Target, a bacterial PadR family transcriptional regulator (residues unprefixed): MAAPNVYDSACSARLALELIASKWAMLILPALSAGPMRNSALLRKIGGISQKMLTQTLKDLERNGLVIRRDMQTVPPHVEYSLSKLGASLSEALITLDLWAERYSDDLDAARGRFDAGLRP

Starting antibody Fv (heavy chain H:, light chain L:, each numbered sequentially): VH: EVQLQESGPGLVKPSQSLSLTCTVTGYSSDLPYHLNWLRQLPGNKLEWMGYINNAGDTYYNPSLKRRISITRDTSKNQFFLQLNSVTTEDTATYYCARGRSLVASVAAYWGQGTSVTVSS VL: DIQMTQTTSSLSASLGDRVTISCRASQDLSKGLNWYQQKPDGTVKLLIYYISHLNSGVPSRFSGSGSGTDYSLTISNLDQDDIATYFCQQIYNEPLTFGGGTKLEIK

Structure prediction before any mutation:
Amino acid sequence: MAAPNVYDSACSARLALELIASKWAMLILPALSAGPMRNSALLRKIGGISQKMLTQTLKDLERNGLVIRRDMQTVPPHVEYSLSKLGASLSEALITLDLWAERYSDDLDAARGRFDAGLRP
Amino acid sequence: EVQLQESGPGLVKPSQSLSLTCTVTGYSSDLPYHLNWLRQLPGNKLEWMGYINNAGDTYYNPSLKRRISITRDTSKNQFFLQLNSVTTEDTATYYCARGRSLVASVAAYWGQGTSVTVSS
Amino acid sequence: DIQMTQTTSSLSASLGDRVTISCRASQDLSKGLNWYQQKPDGTVKLLIYYISHLNSGVPSRFSGSGSGTDYSLTISNLDQDDIATYFCQQIYNEPLTFGGGTKLEIK
């Protein structure tokens, strides 16, 4: 079996990277780090995602082993979503990236400003 | 860096409405975050009042739900609190706070707070 | 509503001490527990989110732990700048309730 290669479009490592490039997957995984949530709670916390998009993204995350769907088998139906161990690991990586982006946002703005004005370091 | 500043009248008479503005500067993002309003009542009692998300949906503390309104003007990065029919029990320091991009519901950035007294 | 209890309202300690501040929830929060520091001038900062994640710029002498209904904030090597009131908050379910606070003083 060949080593993981993100430049191979069929490789599982590549597919994982493509999944987190999705805006909605990037938002859902960190939200679930707070704990298991129903679909309605995720709609509330993320804001701006459609029900259809949320359902589709959750199915994609479940298919990739990142999210666990648990049917509580109640009446009325109660379904919760949580992070798998793998999903929690990925969520930590996303949170770290978020911290980096927020920490350096002023530096990034300054760099873009210099570039747009034709100034180079 | 993200900065928040509360503004508004420091004194409001009973039965009137309290109106506050939160101005957010430093970071502009299309990613979701919650803008929360909170207050600190006498005795160090912090109370979450409600939030507004990026879609404009609001969620309020049930203790305030008939008196509170949170709105926004996204073109000016401003958020507004209105609390109707105030009493002396509403005397508090009021804060706005917002989340970070990917942890939108976590109140990572806080304003300095503004003191509001409800008195005749 | 989820009730958050900090039974210790005030705590005195010496510089260099290790202190632990407790927080109890009326139900399991999973990982939806945050800690905040409020300085005497009223400014509030997020210290820790999701039980144990340090916020950006927070010294590593702060740590959080806990599970289920019992949570703790630990401050090692207590410093003068740590004079503050510390609050827990649950973010599992709205309303997003706070504990009553624990005021830390240096003796």

All structures and binding effects described here are computed predictions, and none is an experimental measurement.

## Mutant 1

H:L31K with H:H34G is predicted to weaken binding sharply relative to the starting design, the initial reference. In CDR-H1, H:L31 only grazes target L27, whereas H:H34 lies against K45 and hydrogen-bonds to its backbone. Glycine removes that side chain, a plausible cost, but the mutant has no reliable modelled pose and the two effects cannot be separated.

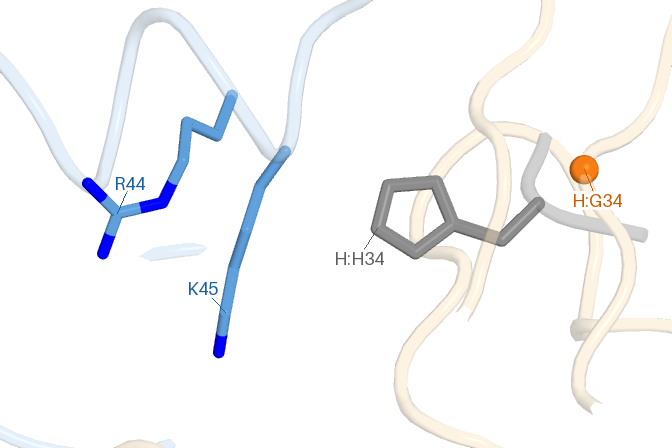
H:H34G beside target R44 and K45, with the old side chain in gray, the new in orange and target residues in blue. Throughout, dashed lines are the polar contacts of just the one model drawn; some don't hold up in repeat predictions, and the text doesn't count them.

## Mutant 2

Combining H:H34D and H:L102M is expected to hurt greatly. In CDR-H3, H:L102 nestles among target M26, P30, L94 and D98. The new contacts are uncertain, but aspartate may fail to replace histidine's hydrogen bond despite complementing the charge of K45, and flexible methionine may fit less snugly than leucine.

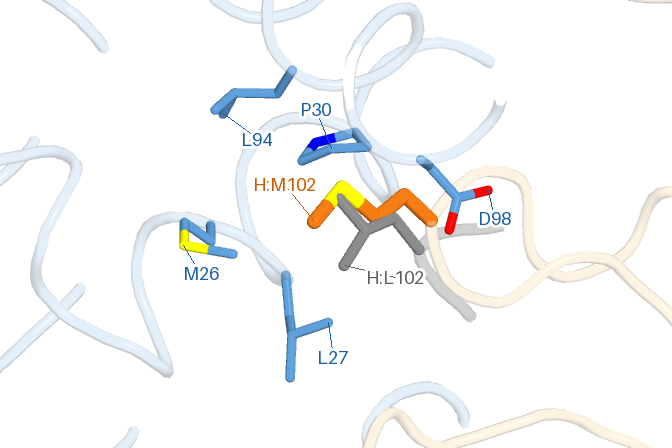
H:L102M among target M26, L27, P30, L94 and D98.

## Mutant 3

H:Y59F leaves predicted binding about the same and is not retained. Either ring at this CDR-H2 position rests against target R44, suggesting that the hydroxyl contributes little.

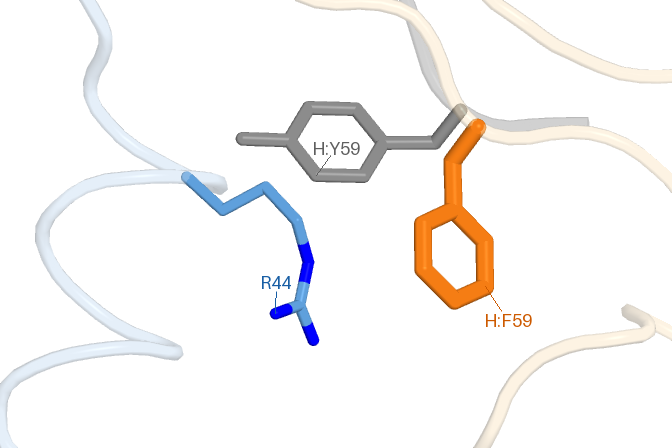
H:Y59F next to target R44.

## Mutant 4

With H:L102N and H:V103Q, binding is predicted to weaken severely. H:V103 only brushes target D98, while H:L102 occupies a largely nonpolar patch. The mutant cannot be placed with confidence, but a polar amide is probably a poor substitute for leucine against M26, P30 and L94.

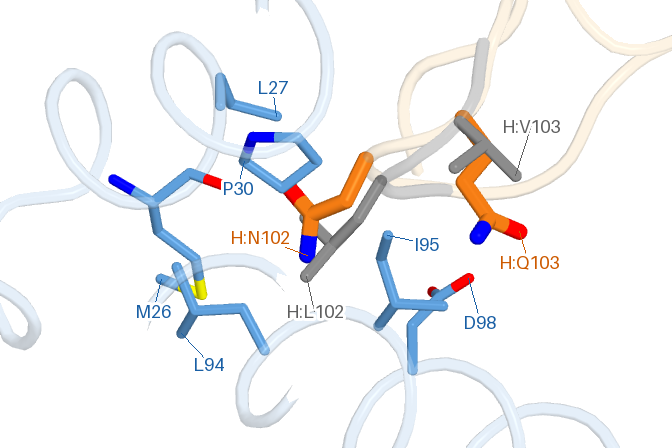
H:L102N and H:V103Q overlaid on the reference pose, near target M26, P30, L94 and D98.

## Mutant 5

The pair H:H34R and L:Y50P is expected to hurt badly. In CDR-L2, L:Y50 hydrogen-bonds to the target P30 backbone and covers S33, A34 and I95. No dependable pose emerges. Proline lacks both the aromatic ring and the hydroxyl, and arginine may be repelled by target K45.

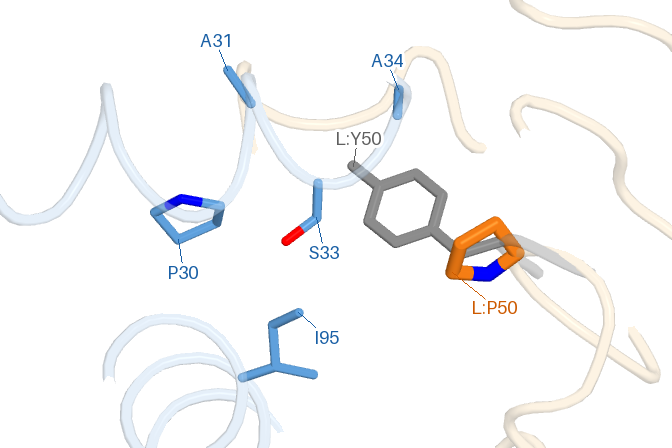
L:Y50P overlaid on the reference pose, near target P30, S33, A34 and I95.

## Mutant 6

H:Y27S is predicted to weaken binding. This CDR-H1 tyrosine has no consistent target contact and the mutant's placement is uncertain, so contacts do not explain the result. The ring may support the loop's shape.

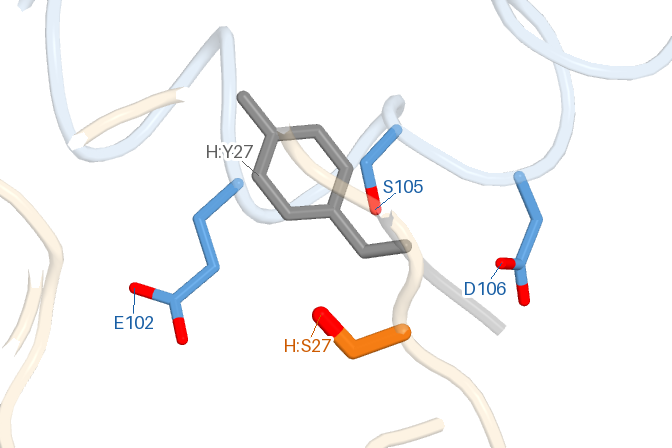
H:Y27S with target E102, S105 and D106.

## Mutant 7

On its own, L:E94Y is expected to hurt substantially. The CDR-L3 glutamate lies against target R44 and forms a salt bridge with it. Tyrosine's position is unresolved, but a neutral ring cannot supply that charge pairing, which suggests that the acid matters.

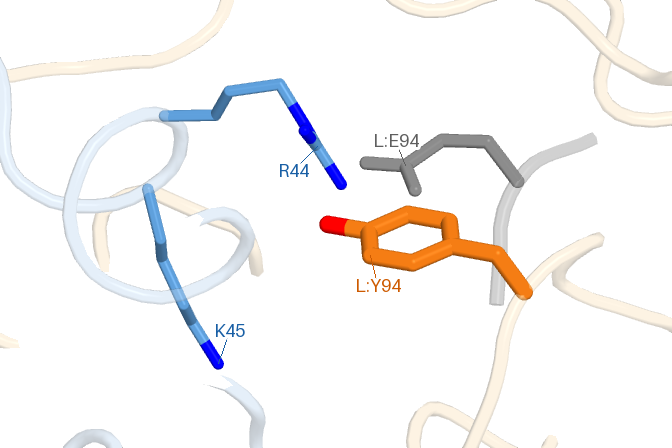
L:E94Y beside target R44 and K45.

## Mutant 8

Together, H:R100V and L:N55W are predicted to weaken binding. In CDR-H3, H:R100 forms a salt bridge with target D98 and leans on E102, while L:N55 in CDR-L2 has no steady partner. Losing a positive charge beside two acids is a likely cost, although without a trustworthy pose the bulky tryptophan cannot be excluded.

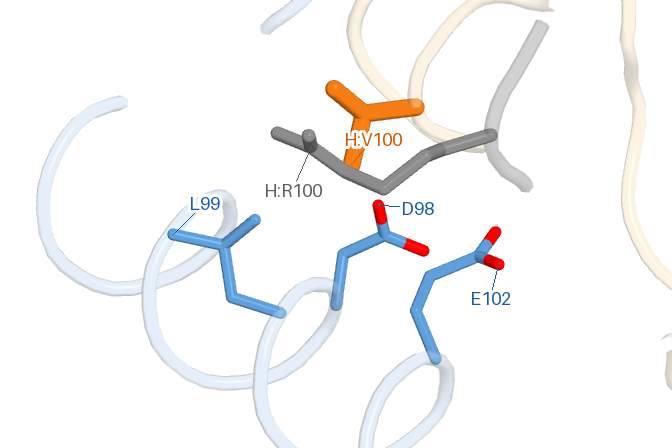
H:R100V near target D98, L99 and E102.

## Mutant 9

H:A104P is predicted to strengthen binding, and the mutant becomes the reference. The CDR-H3 alanine has no stable contact, and proline only skims target K45. Elsewhere, L:Y92 gains contact with G35, while H:L102 loses P30, L:K31 loses its packing against A34, and H:E1 approaches the like-charged D106. These mixed shifts offer no clear explanation, though proline may stiffen the loop in a useful shape.

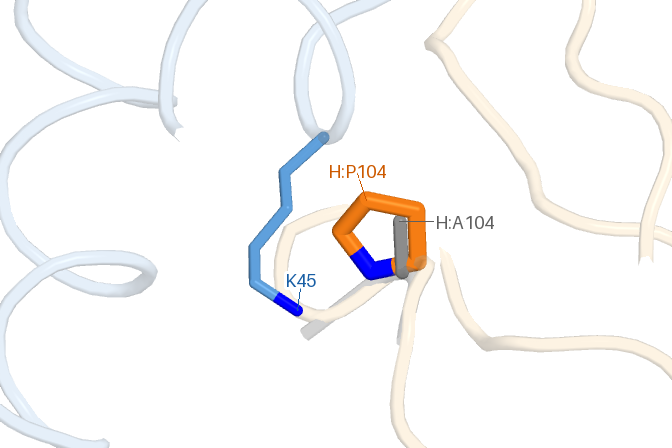
H:A104P next to target K45.

## Mutant 10

Adding H:V103T and L:N55Q is expected to help, and both carry forward. Threonine keeps valine's faint contact with target P30 but not D98, and the longer glutamine just reaches E102. H:Y51 gains a hydrogen bond to R44, H:Y109 packs against E102 in place of H:R100, and H:L102 loses its backbone hydrogen bond to D98. The benefit may be indirect and cannot be assigned to either mutation.

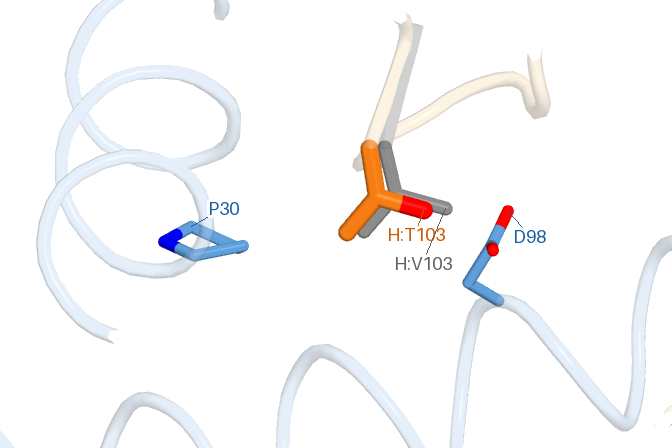
H:V103T with target P30 and D98.

## Mutant 11

For H:Y51F with H:P104Y, the prediction is much weaker binding. Phenylalanine lacks the hydroxyl through which H:Y51, in CDR-H2, bonds to target R44. Tyrosine removes proline's constraint and may crowd the interface near K45. Both explanations are tentative, as the mutant finds no convincing pose.

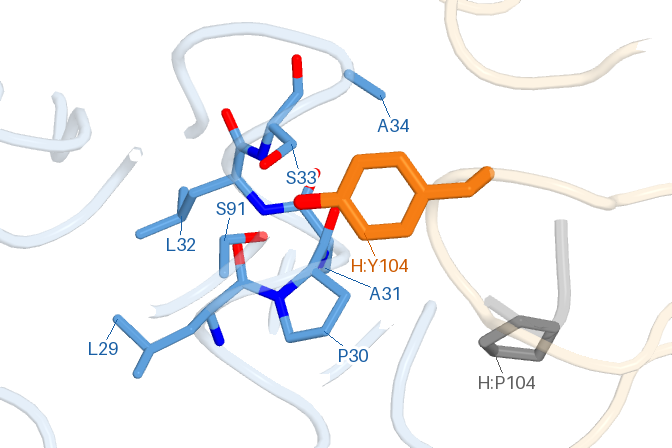
H:P104Y overlaid on the reference pose, near target P30, A31, S33 and A34.

## Mutant 12

L:L54F plus L:Y92R is expected to hurt severely. L:L54 in CDR-L2 scarcely reaches target L99, but L:Y92 in CDR-L3 lies across G35 and P36. Flexible, charged arginine may cover this loop less well than a flat ring, though the new contacts are undetermined.

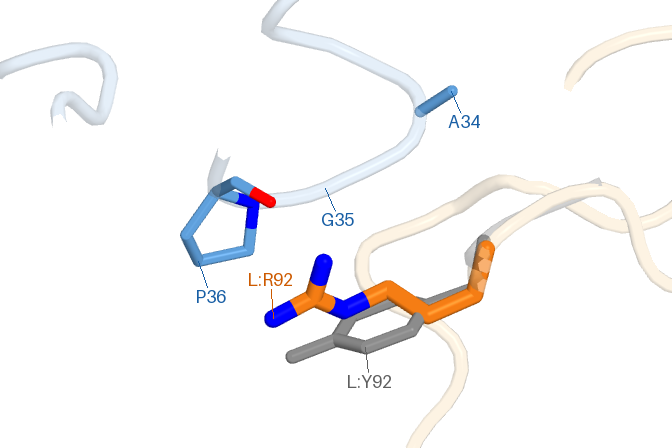
L:Y92R overlaid on the reference pose, beside target A34, G35 and P36.

## Mutant 13

H:S101N is expected to make little difference, and the reference stands. Both small polar residues sit in CDR-H3 at the fringe of target L27 and D98. The hydrogen bond from H:Y51 to R44 and the contact of H:L102 with L94 disappear without evident cost.

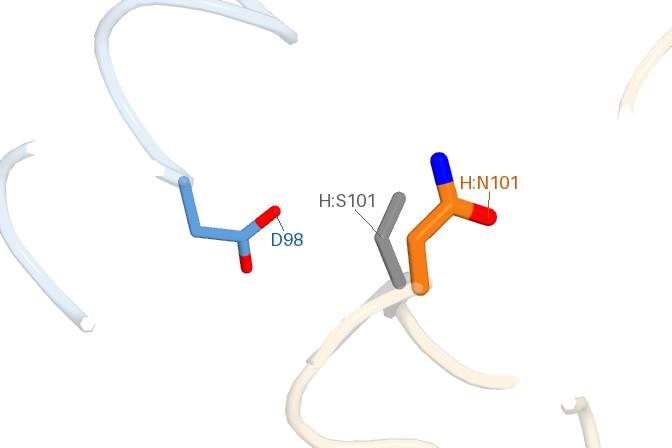
H:S101N near target D98.

## Mutant 14

H:H34L and H:Y59F together are predicted to strengthen binding, and both enter the reference. Leucine gives up the hydrogen bond to the target K45 backbone but stays against that residue, while phenylalanine keeps the R44 contact. CDR-H3 gains packing against P30, A31 and E102, as H:A55 loses it at G47 and L:Y50 at P30. Because H:Y59F alone is neutral in the starting background, leucine is the likelier contributor, perhaps by suiting the hydrocarbon stem of K45.

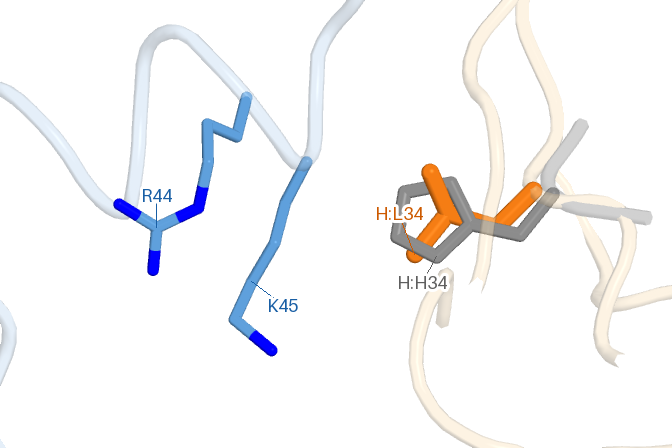
H:H34L beside target R44 and K45.

## Mutant 15

Introducing H:P32I and H:S105G is expected to hurt greatly. In CDR-H1, proline contacts target L27 and G47, but isoleucine keeps only L27. In CDR-H3, glycine loses serine's hydrogen bond to K45, and neighbouring H:P104 no longer packs against A31 or K45. H:L102 regains its backbone bond to D98, but both mutations may loosen their loops.

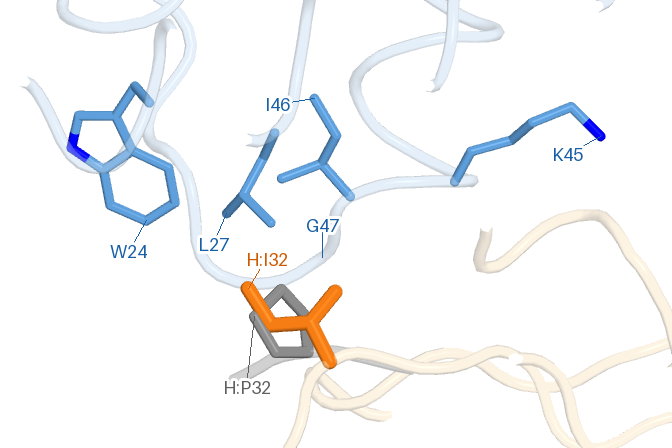
H:P32I among target W24, L27, K45, I46 and G47.

## Mutant 16

H:P32M with H:L34Y is predicted to weaken binding markedly. The reference residues fit against target L27, G47 and K45, and their larger replacements yield no reliable pose. This part of CDR-H1 may have little spare room, or may depend on proline's rigidity.

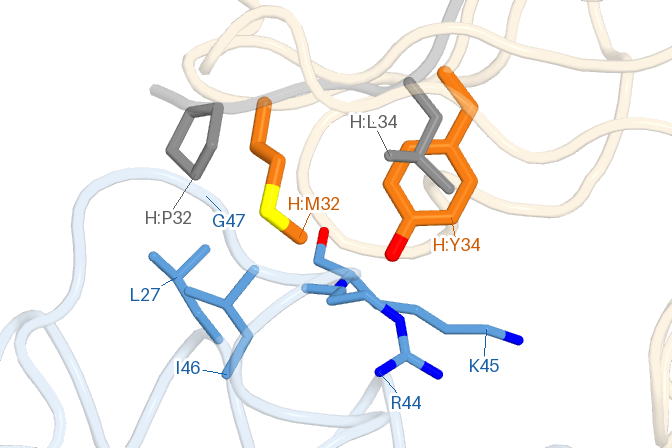
H:P32M and H:L34Y near target L27, K45 and G47.

## Mutant 17

L:I91N is expected to hurt. The CDR-L3 isoleucine sits against target A34, whereas asparagine only grazes A34 and K45. H:P32 gains contact with I46, but H:R100 and H:P104 lose packing. A polar amide probably matches alanine's methyl group poorly.

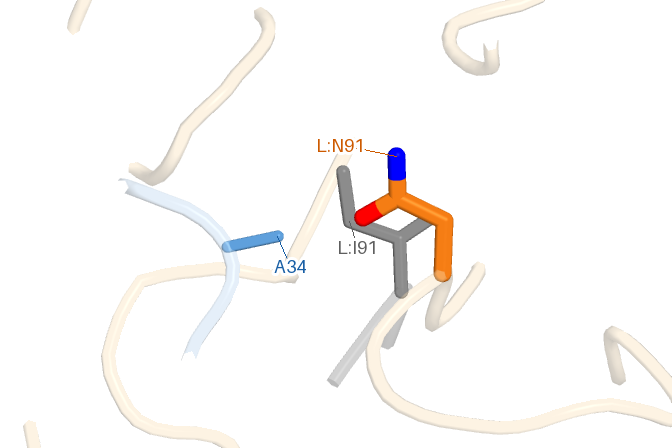
L:I91N next to target A34.

## Final design and target preferences

Mutant 14 is the best design and is predicted to bind far more strongly than the start. It carries H:H34L, H:Y59F, H:V103T, H:A104P and L:N55Q.

Final sequence: VH: EVQLQESGPGLVKPSQSLSLTCTVTGYSSDLPYLLNWLRQLPGNKLEWMGYINNAGDTFYNPSLKRRISITRDTSKNQFFLQLNSVTTEDTATYYCARGRSLTPSVAAYWGQGTSVTVSS VL: DIQMTQTTSSLSASLGDRVTISCRASQDLSKGLNWYQQKPDGTVKLLIYYISHLQSGVPSRFSGSGSGTDYSLTISNLDQDDIATYFCQQIYNEPLTFGGGTKLEIK

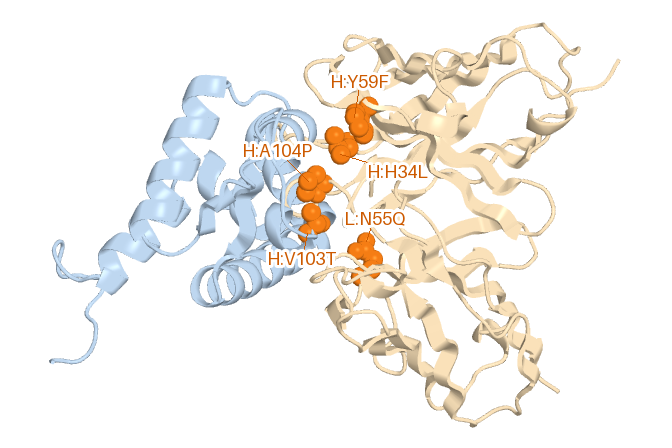
The final complex, with the target in pale blue, the binder in pale orange and side chains that differ from the start as orange spheres.

The predictions favor nonpolar and aromatic side chains over the target's uncharged surface. H:L102 meets M26, P30 and L94, L:Y50 covers S33, A34 and I95 while bonding to the P30 backbone, L:I91 contacts A34, and L:Y92 spans G35 and P36. On either side they favor complementary charges, with acidic L:E94 against R44 and K45 and basic H:R100 against D98 and E102. Of these positions, only L:I91 and L:E94 are tested singly.

Around target K45 and G47, the preferred arrangement is leucine at H:34, prolines at H:32 and H:104, and a hydrogen-bonding serine at H:105. Either tyrosine or phenylalanine serves at H:59 against R44.

The predictions argue against losing the charge of L:E94, making L:I91 polar, or shrinking H:Y27 despite its lack of steady contact. Less directly, paired mutations disfavor glycine, charged residues or tyrosine at H:34, and replacement of either proline, H:R100, H:L102, L:Y50 or L:Y92.